Scientist: The target is a bacterial peptidyl-prolyl cis-trans isomerase: MSKMYTSPPELRIDPAKNYTATLQTNKGEVEVEFFPADAPNTVNNFVCLAEDGYFDETPFHRIVKGFVIQGGDPTGTGSGGPGYQFNDETVTRDYERGILAMANAGPNTNGSQFFIVLDDLRGRLPKNYTIFGRVTGGLDVVDAIAETPTASGRSGEKSTPTEPVTLEKVTVSES

The starting antibody Fv, numbered sequentially along each chain, is: VH: QVQLQESGAEVMKPGASVKISCKATGYDLDMAGVEWMKQRPGGGLEYIGEIFPYYGETYYNEKFKGKATFTADTSSNTAYMQLSSLTSEDSAVYYCARNYFLIDYWGQGTTLTVSS VL: DIELTQSPATLSVTPGDSVSLSCRASQSVDDYLHWYQQKSHEPPRLLIKYASQSVSGIPSRFSGSGSGTDFTLSINSVETEDFGMYFCGQSDERPLTFGGGTKLEIK

Backbone model:
Amino acid sequence: MSKMYTSPPELRIDPAKNYTATLQTNKGEVEVEFFPADAPNTVNNFVCLAEDGYFDETPFHRIVKGFVIQGGDPTGTGSGGPGYQFNDETVTRDYERGILAMANAGPNTNGSQFFIVLDDLRGRLPKNYTIFGRVTGGLDVVDAIAETPTASGRSGEKSTPTEPVTLEKVTVSES
Amino acid sequence: QVQLQESGAEVMKPGASVKISCKATGYDLDMAGVEWMKQRPGGGLEYIGEIFPYYGETYYNEKFKGKATFTADTSSNTAYMQLSSLTSEDSAVYYCARNYFLIDYWGQGTTLTVSS
Amino acid sequence: DIELTQSPATLSVTPGDSVSLSCRASQSVDDYLHWYQQKSHEPPRLLIKYASQSVSGIPSRFSGSGSGTDFTLSINSVETEDFGMYFCGQSDERPLTFGGGTKLEIK
């Protein structure tokens, strides 16, 4: 069902240019800007997957109110990814509300899963999660996603949305 | 690398309580659950329950309600299990494990011996 | 609670043999079934996740198959380091449960 790849995409973006995206969700649109100078490989990975339709109709499968919303797994299980892993990139920013960061299963295990920070996590979340962008518009949509009712799913955590919360499409812009 | 480091072996008398620690390195305790298992000599694995440290959510297997209590200290990246009212039936190896959508990493185990 | 039944209880083989270990669930767990290896005096180690998915750092001679209630762990060309206990565990519902294990021993 979900697309699978054998290796990370070759660098296609120009890290000296500006990259933004519109995240179309069933709760509204979220505007983001990327940090290609900070995390060129991570931004390239996200952009390439987005343009290949990898994120189309993917769930926000983990919602922890006041902490993060997490998505980018087409299987919705929390264990899915694109078929490859790639290295962390140095974290030079703080985990502030609206930051986009890569979820991972330990050092250098990035695939496709990402999270959006809901509240100030400085001093709480160590810099182990590559930061690659931030929300520039639609934080009210992010909050609407975060208010979705949750239950304990197969993960055991009360974080599984009980109604659909879907990233329908990502549209990337270069300038 | 992800690692879970448990506290050392314990020898206890019946009726006492013990607190086993599980320190995580290589990931943040707020991002995953901590599972606890019991293994008697020559026996299979028995699930005690879990804690999700961010909000302190817990689940206890019915067999261990009143026996086990889970807590976590996210500032030290450490989870704890307290076992109360110890009996010889509590003698076993106790494992903590990470739950990141499944159990993927295990601590080295803590041997508990309860004898008079 | 979901009961997991493993067979055989003991499997005696010569290095180089290929083997299959069985795990049967008392009700469907879909593919929420995982395989663990436990060597003597060591904690369990994850080998196969979600019935058939590979785990980074695990030799390719380990593979899994099945869904629902019947699951198989296969070891192609057993090596001396593979001897020990093998457990299946399910994560479909709480409480999590484990099979009784299969001991893989040298013939």

All structures and binding outcomes here are computed, not measured.

What does heavy G33N/F101Y do?

Colleague: Computed binding goes down sharply. Heavy N33 adds a hydrogen bond to the backbone of target S155, but heavy Y101 gives up the phenylalanine's packing against target H61 and R62, while picking up T77. In CDR-H1, heavy D30 loses its salt bridge to target R124, and heavy D28 and M31 lose some packing. Either mutation could be responsible.

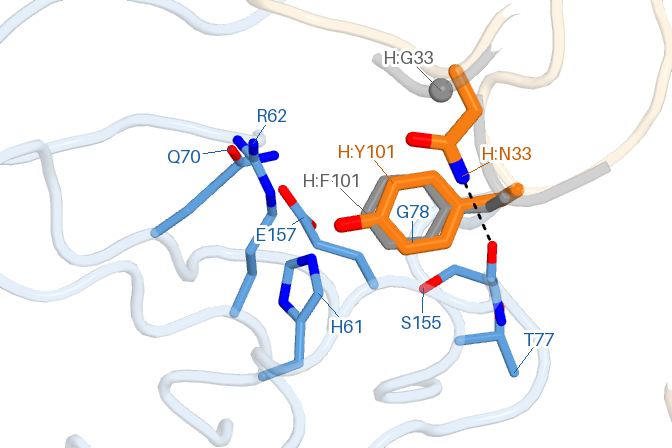
Heavy F101Y and G33N near target H61, R62, T77 and S155, with old side chains gray, new ones orange and target residues blue. Dashes in these pictures mark polar contacts in a single prediction; the text counts only contacts that most of the models share.

Scientist: How about heavy Y55F/Y105F with light D92L?

Colleague: Predicted affinity falls relative to the start. Heavy F55 still rests against target V64, but without the hydroxyl it has no hydrogen bond to the K65 backbone. Heavy Y105 had little contact to lose. Light L92 cannot form a salt bridge with target R154, and the one from light D30 goes too. These polar losses plausibly explain the drop.

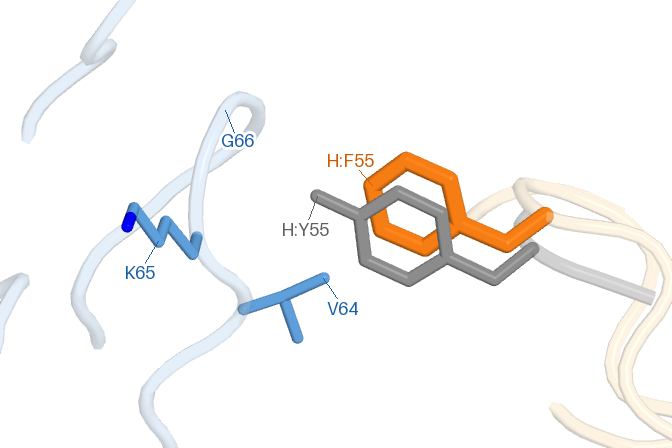
Heavy Y55F beside target V64, K65 and G66.

Scientist: And heavy D30N with light S91D?

Colleague: Computed binding stays about level, so the starting design is kept. Heavy N30 remains against target F67 and trades the R124 salt bridge for a backbone hydrogen bond to target R62. Light 91 only grazes target R154 with either side chain. That salt bridge seems dispensable, at least in this combination.

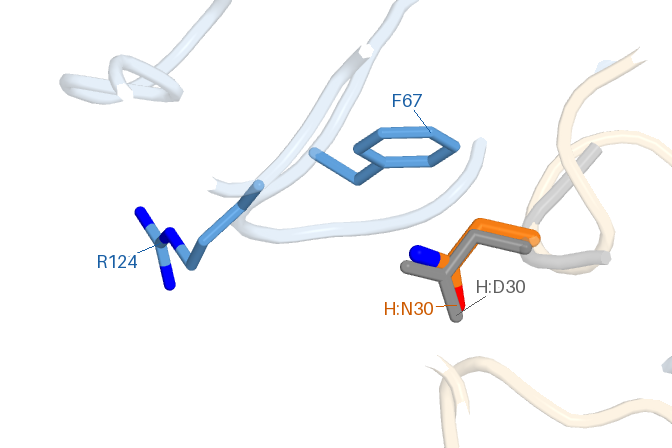
Heavy D30N with target F67 and R124.

Scientist: What happens with heavy M31E and light S91T?

Colleague: This candidate is expected to be a much weaker binder, and it has no reliable placement on the target. Heavy M31 normally nestles among target F67, F115, L125 and Y129. Burying a charge in that hydrophobic pocket would be costly, so I suspect the glutamate more than the mild change at light 91.

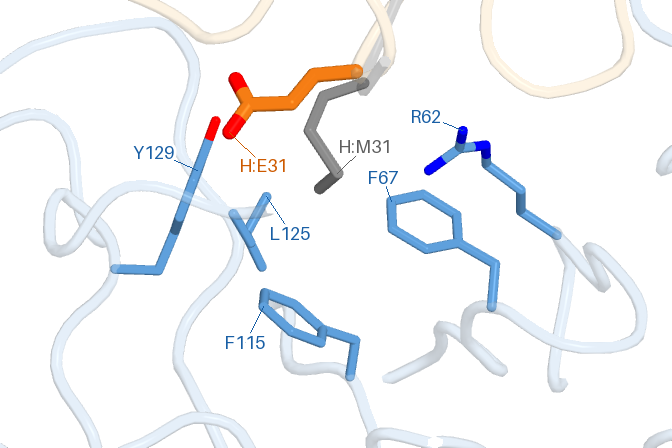
Heavy M31E, laid onto the earlier design's pose, among target F67, F115, L125 and Y129.

Scientist: Suppose we combine heavy F101Y with light D92N/R94L.

Colleague: Predicted affinity falls steeply, and the arrangement of the complex is uncertain. In the starting design, light D92 pairs with target R154, and light R94 hydrogen-bonds to the backbone of target R154 and S155. Asparagine lacks the charge and leucine the donors, though the extra hydroxyl at heavy 101 may contribute too.

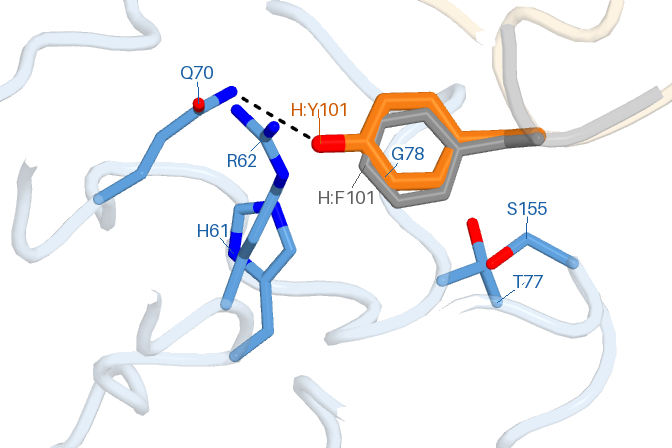
Heavy F101Y near target H61, R62, T77 and G78.

Scientist: What about heavy F52Y/Y54D, in CDR-H2?

Colleague: It is predicted to bind far more weakly, with no trustworthy pose to inspect. Heavy F52 ordinarily lies against target G156 and E157, while heavy Y54 covers target V64, F67 and R124 and hydrogen-bonds to the G66 backbone. A short, charged aspartate seems a poor substitute for that ring, but the two mutations cannot be separated.

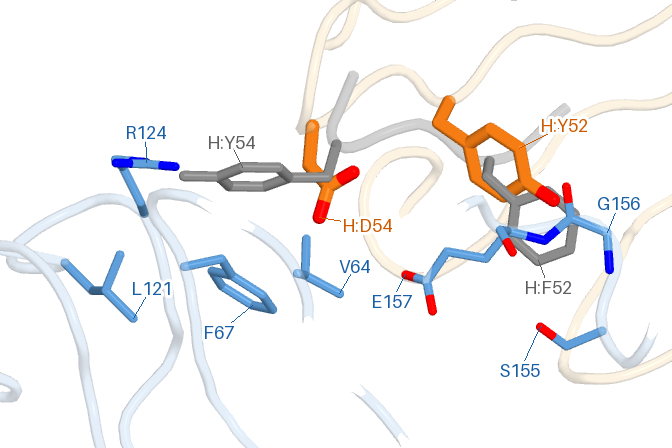
Heavy Y54D and F52Y with target V64, F67, R124, G156 and E157.

Scientist: How does heavy Y54L with light Y32R/R94I fare?

Colleague: Computed binding goes down a long way. Of the tyrosine's partners, heavy L54 keeps only target F67. Light R32 puts a positive charge beside target R154, which loses its salt bridges to light D30 and D92. Light I94 cannot make the arginine's hydrogen bonds and just brushes target G156. Lost packing and charge repulsion probably compound each other.

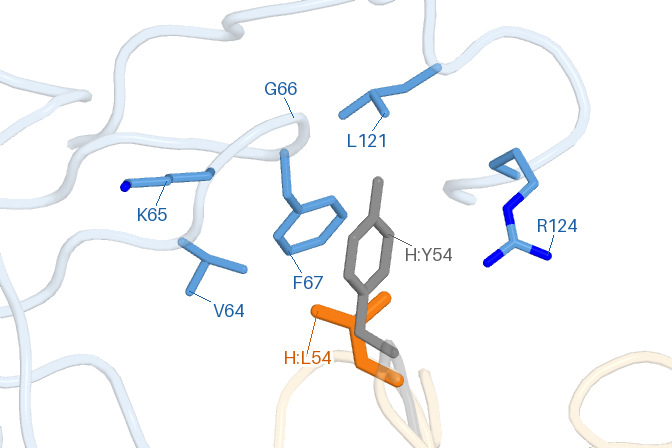
Heavy Y54L near target V64, G66, F67 and R124.

Scientist: And heavy Y54F/F101Y with light R94L?

Colleague: We expect a far weaker binder than the start. Heavy F54 preserves the ring's packing, though it loses the hydrogen bond to target G66. Heavy Y101 no longer lies against target R62 or S155, and light L94 exchanges its backbone hydrogen bonds to the target for contact with G156. All three candidates carrying heavy F101Y have fared badly, although it never appears alone.

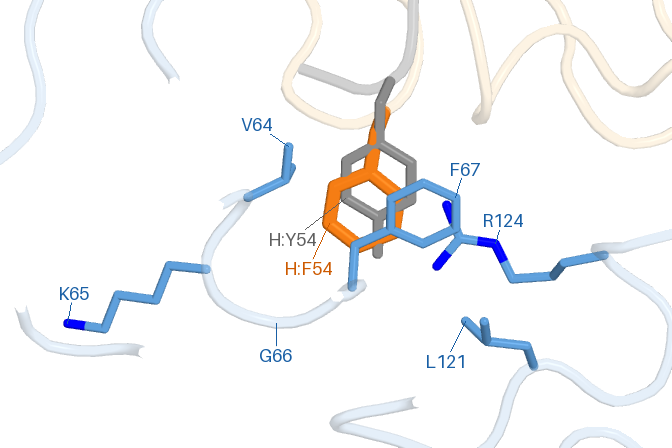
Heavy Y54F beside target V64, G66, F67 and R124.

Scientist: What comes of heavy F52M/Y54L?

Colleague: There is a large fall in predicted affinity. Heavy M52 still meets target G156 and E157. Heavy L54 touches target V64 and F67 but loses R124 and the G66 hydrogen bond. A new hydrogen bond from light Y32 to target R154 does not make up the difference. I infer that flat rings fit here better than aliphatic chains.

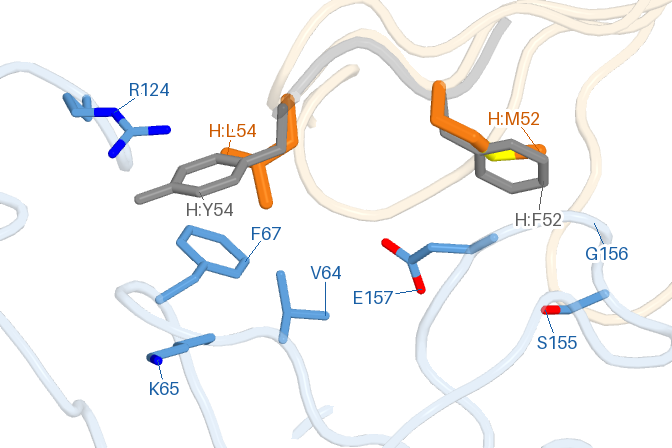
Heavy Y54L and F52M with target V64, F67, R124, G156 and E157.

Scientist: Consider heavy E50D/Y100L with light D92L.

Colleague: Computed binding goes down heavily, and no dependable pose emerges. Leucines cannot reproduce heavy Y100's hydrogen bond to target Q70 or light D92's salt bridge to target R154. Heavy E50 only skims target S155 and G156, though shortening it might disturb the antibody's own loops. The cause remains unresolved.

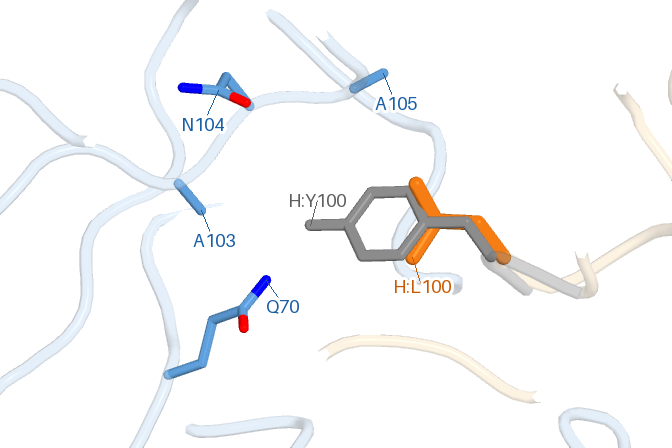
Heavy Y100L, laid onto the earlier design's pose, near target Q70, N104 and A105.

Scientist: What does heavy D28A with light S91D give?

Colleague: It is predicted to bind more tightly, and it becomes the best design so far. Heavy A28 retains contact with target L125 and P126, and adds both packing and a backbone hydrogen bond with Y129. A small nonpolar residue probably suits this hydrophobic edge better than a carboxylate. Light D91 still scarcely reaches target R154, so alanine is the likelier contributor. Both mutations carry forward.

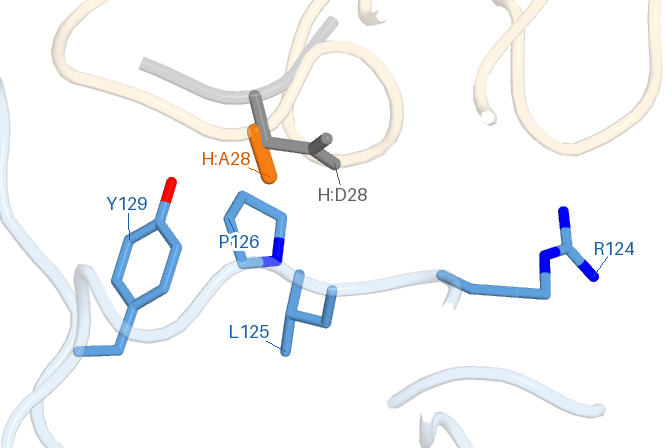
Heavy D28A beside target L125, P126 and Y129.

Scientist: On that background, what about heavy F52L/E57D?

Colleague: Predicted affinity falls. Heavy L52 keeps target G156 and E157 as neighbours, while the shorter heavy D57 loses an already faint contact with target K158. These small changes do not explain the result well, though leucine may cover the target's loop less fully than a ring.

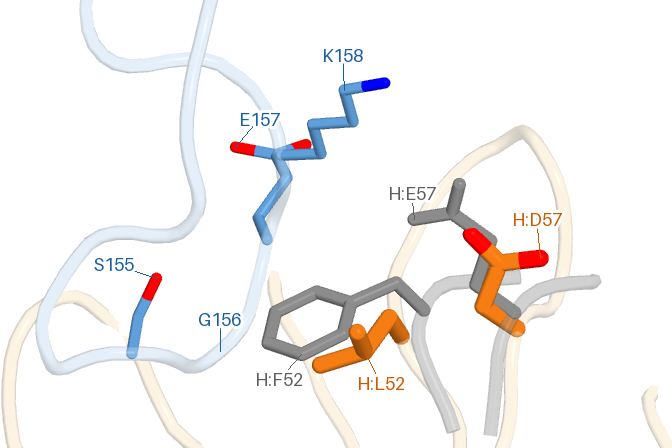
Heavy F52L and E57D near target G156, E157 and K158.

Scientist: And heavy Y100L/F101S with light K49H?

Colleague: Predicted affinity is essentially unchanged, so the best design so far stands. Heavy L100 stays against target A105 without the Q70 hydrogen bond. Heavy S101 replaces the ring's packing with a hydrogen bond to the target G78 backbone. Light H49 loses a marginal contact with target S79, which gains a hydrogen bond from light Y50. Apparently neither of these CDR-H3 rings is essential.

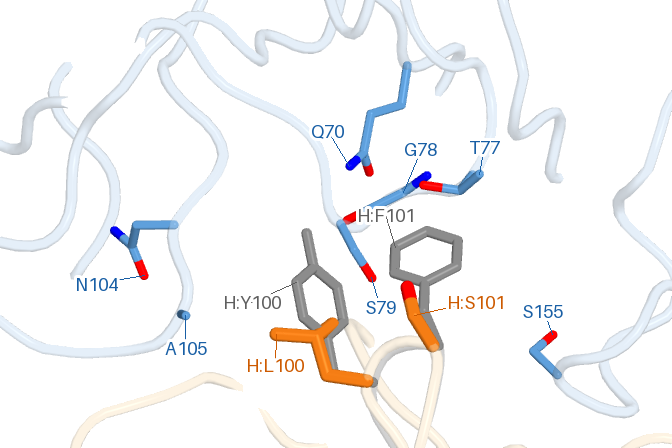
Heavy F101S and Y100L with target Q70, G78, S79 and A105.

Scientist: What happens with light D91Y/R94E?

Colleague: Computed binding hardly moves, and neither mutation is kept. Light Y91 now lies against target S155 and G156, whereas light E94 forfeits the hydrogen bonds to the backbone of target R154 and S155. The gain may offset the loss, which would mean light R94 can be replaced when something compensates.

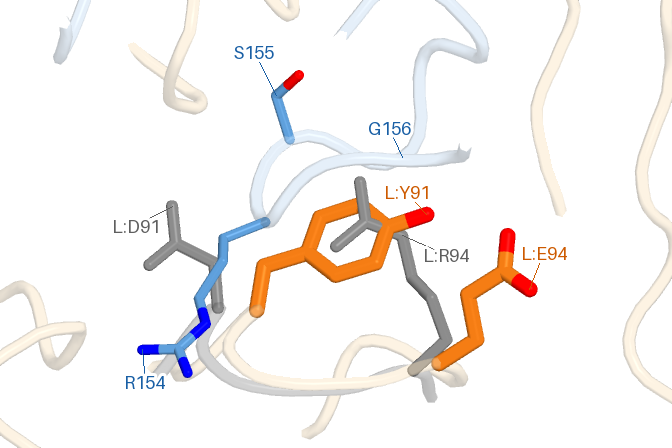
Light D91Y and R94E beside target R154, S155 and G156.

Scientist: How about heavy Y54F/F101L with light Y32F?

Colleague: This is expected to be a stronger binder, and all three mutations are kept. Heavy F54 holds its packing against target V64, G66, F67 and R124 without the G66 hydrogen bond. Heavy L101 leaves target H61 and R62 to sit against G78 and S79, and light F32 stays on target R154. Heavy T74, in the framework, gains a hydrogen bond to target R124, while heavy Y100 switches its hydrogen bond from target Q70 to the N104 backbone.

No single mutation can take the credit. Heavy Y54F also appeared in a poor candidate, which suggests that the accompanying mutations matter.

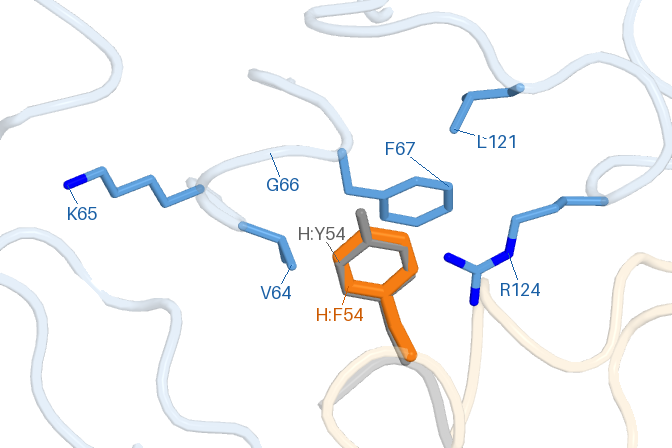
Heavy Y54F against target V64, G66, F67 and R124.

Scientist: Which design is best overall?

Colleague: That one, carrying heavy D28A/Y54F/F101L and light Y32F/S91D. It is predicted to bind far more tightly than the start, with a confidently modelled interface. Its sequence is: VH: QVQLQESGAEVMKPGASVKISCKATGYALDMAGVEWMKQRPGGGLEYIGEIFPFYGETYYNEKFKGKATFTADTSSNTAYMQLSSLTSEDSAVYYCARNYLLIDYWGQGTTLTVSS VL: DIELTQSPATLSVTPGDSVSLSCRASQSVDDFLHWYQQKSHEPPRLLIKYASQSVSGIPSRFSGSGSGTDFTLSINSVETEDFGMYFCGQDDERPLTFGGGTKLEIK

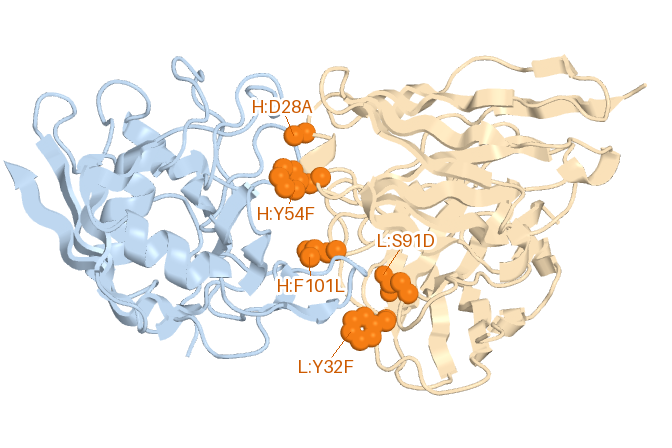
The whole final complex, with the target pale blue, the binder pale orange and side chains that differ from the start as orange spheres.

Scientist: So what does this target want from a binder?

Colleague: The predictions favor nonpolar coverage of the target's hydrophobic surface: methionine at heavy 31 among target F67, F115, L125 and Y129, a small uncharged residue at heavy 28 beside it, and an aromatic ring at heavy 54 across target V64, F67 and R124. They also favor phenylalanine at heavy 52 against target G156 and E157, and a neutral ring at light 32 against target R154.

Around these, the best design hydrogen-bonds to the target's backbone: heavy Y55 to K65, heavy R98 to A105, heavy Y100 to N104, and heavy N99 and light R94 to S155. Heavy 101 can accept leucine or serine near target G78.

They argue against acidic residues at heavy 31 or 54, aliphatic replacements for the rings at heavy 52 and 54, tyrosine at heavy 101, a positive charge beside target R154, and removing the acid at light 92. Every candidate combines mutations, so each of these preferences is an inference.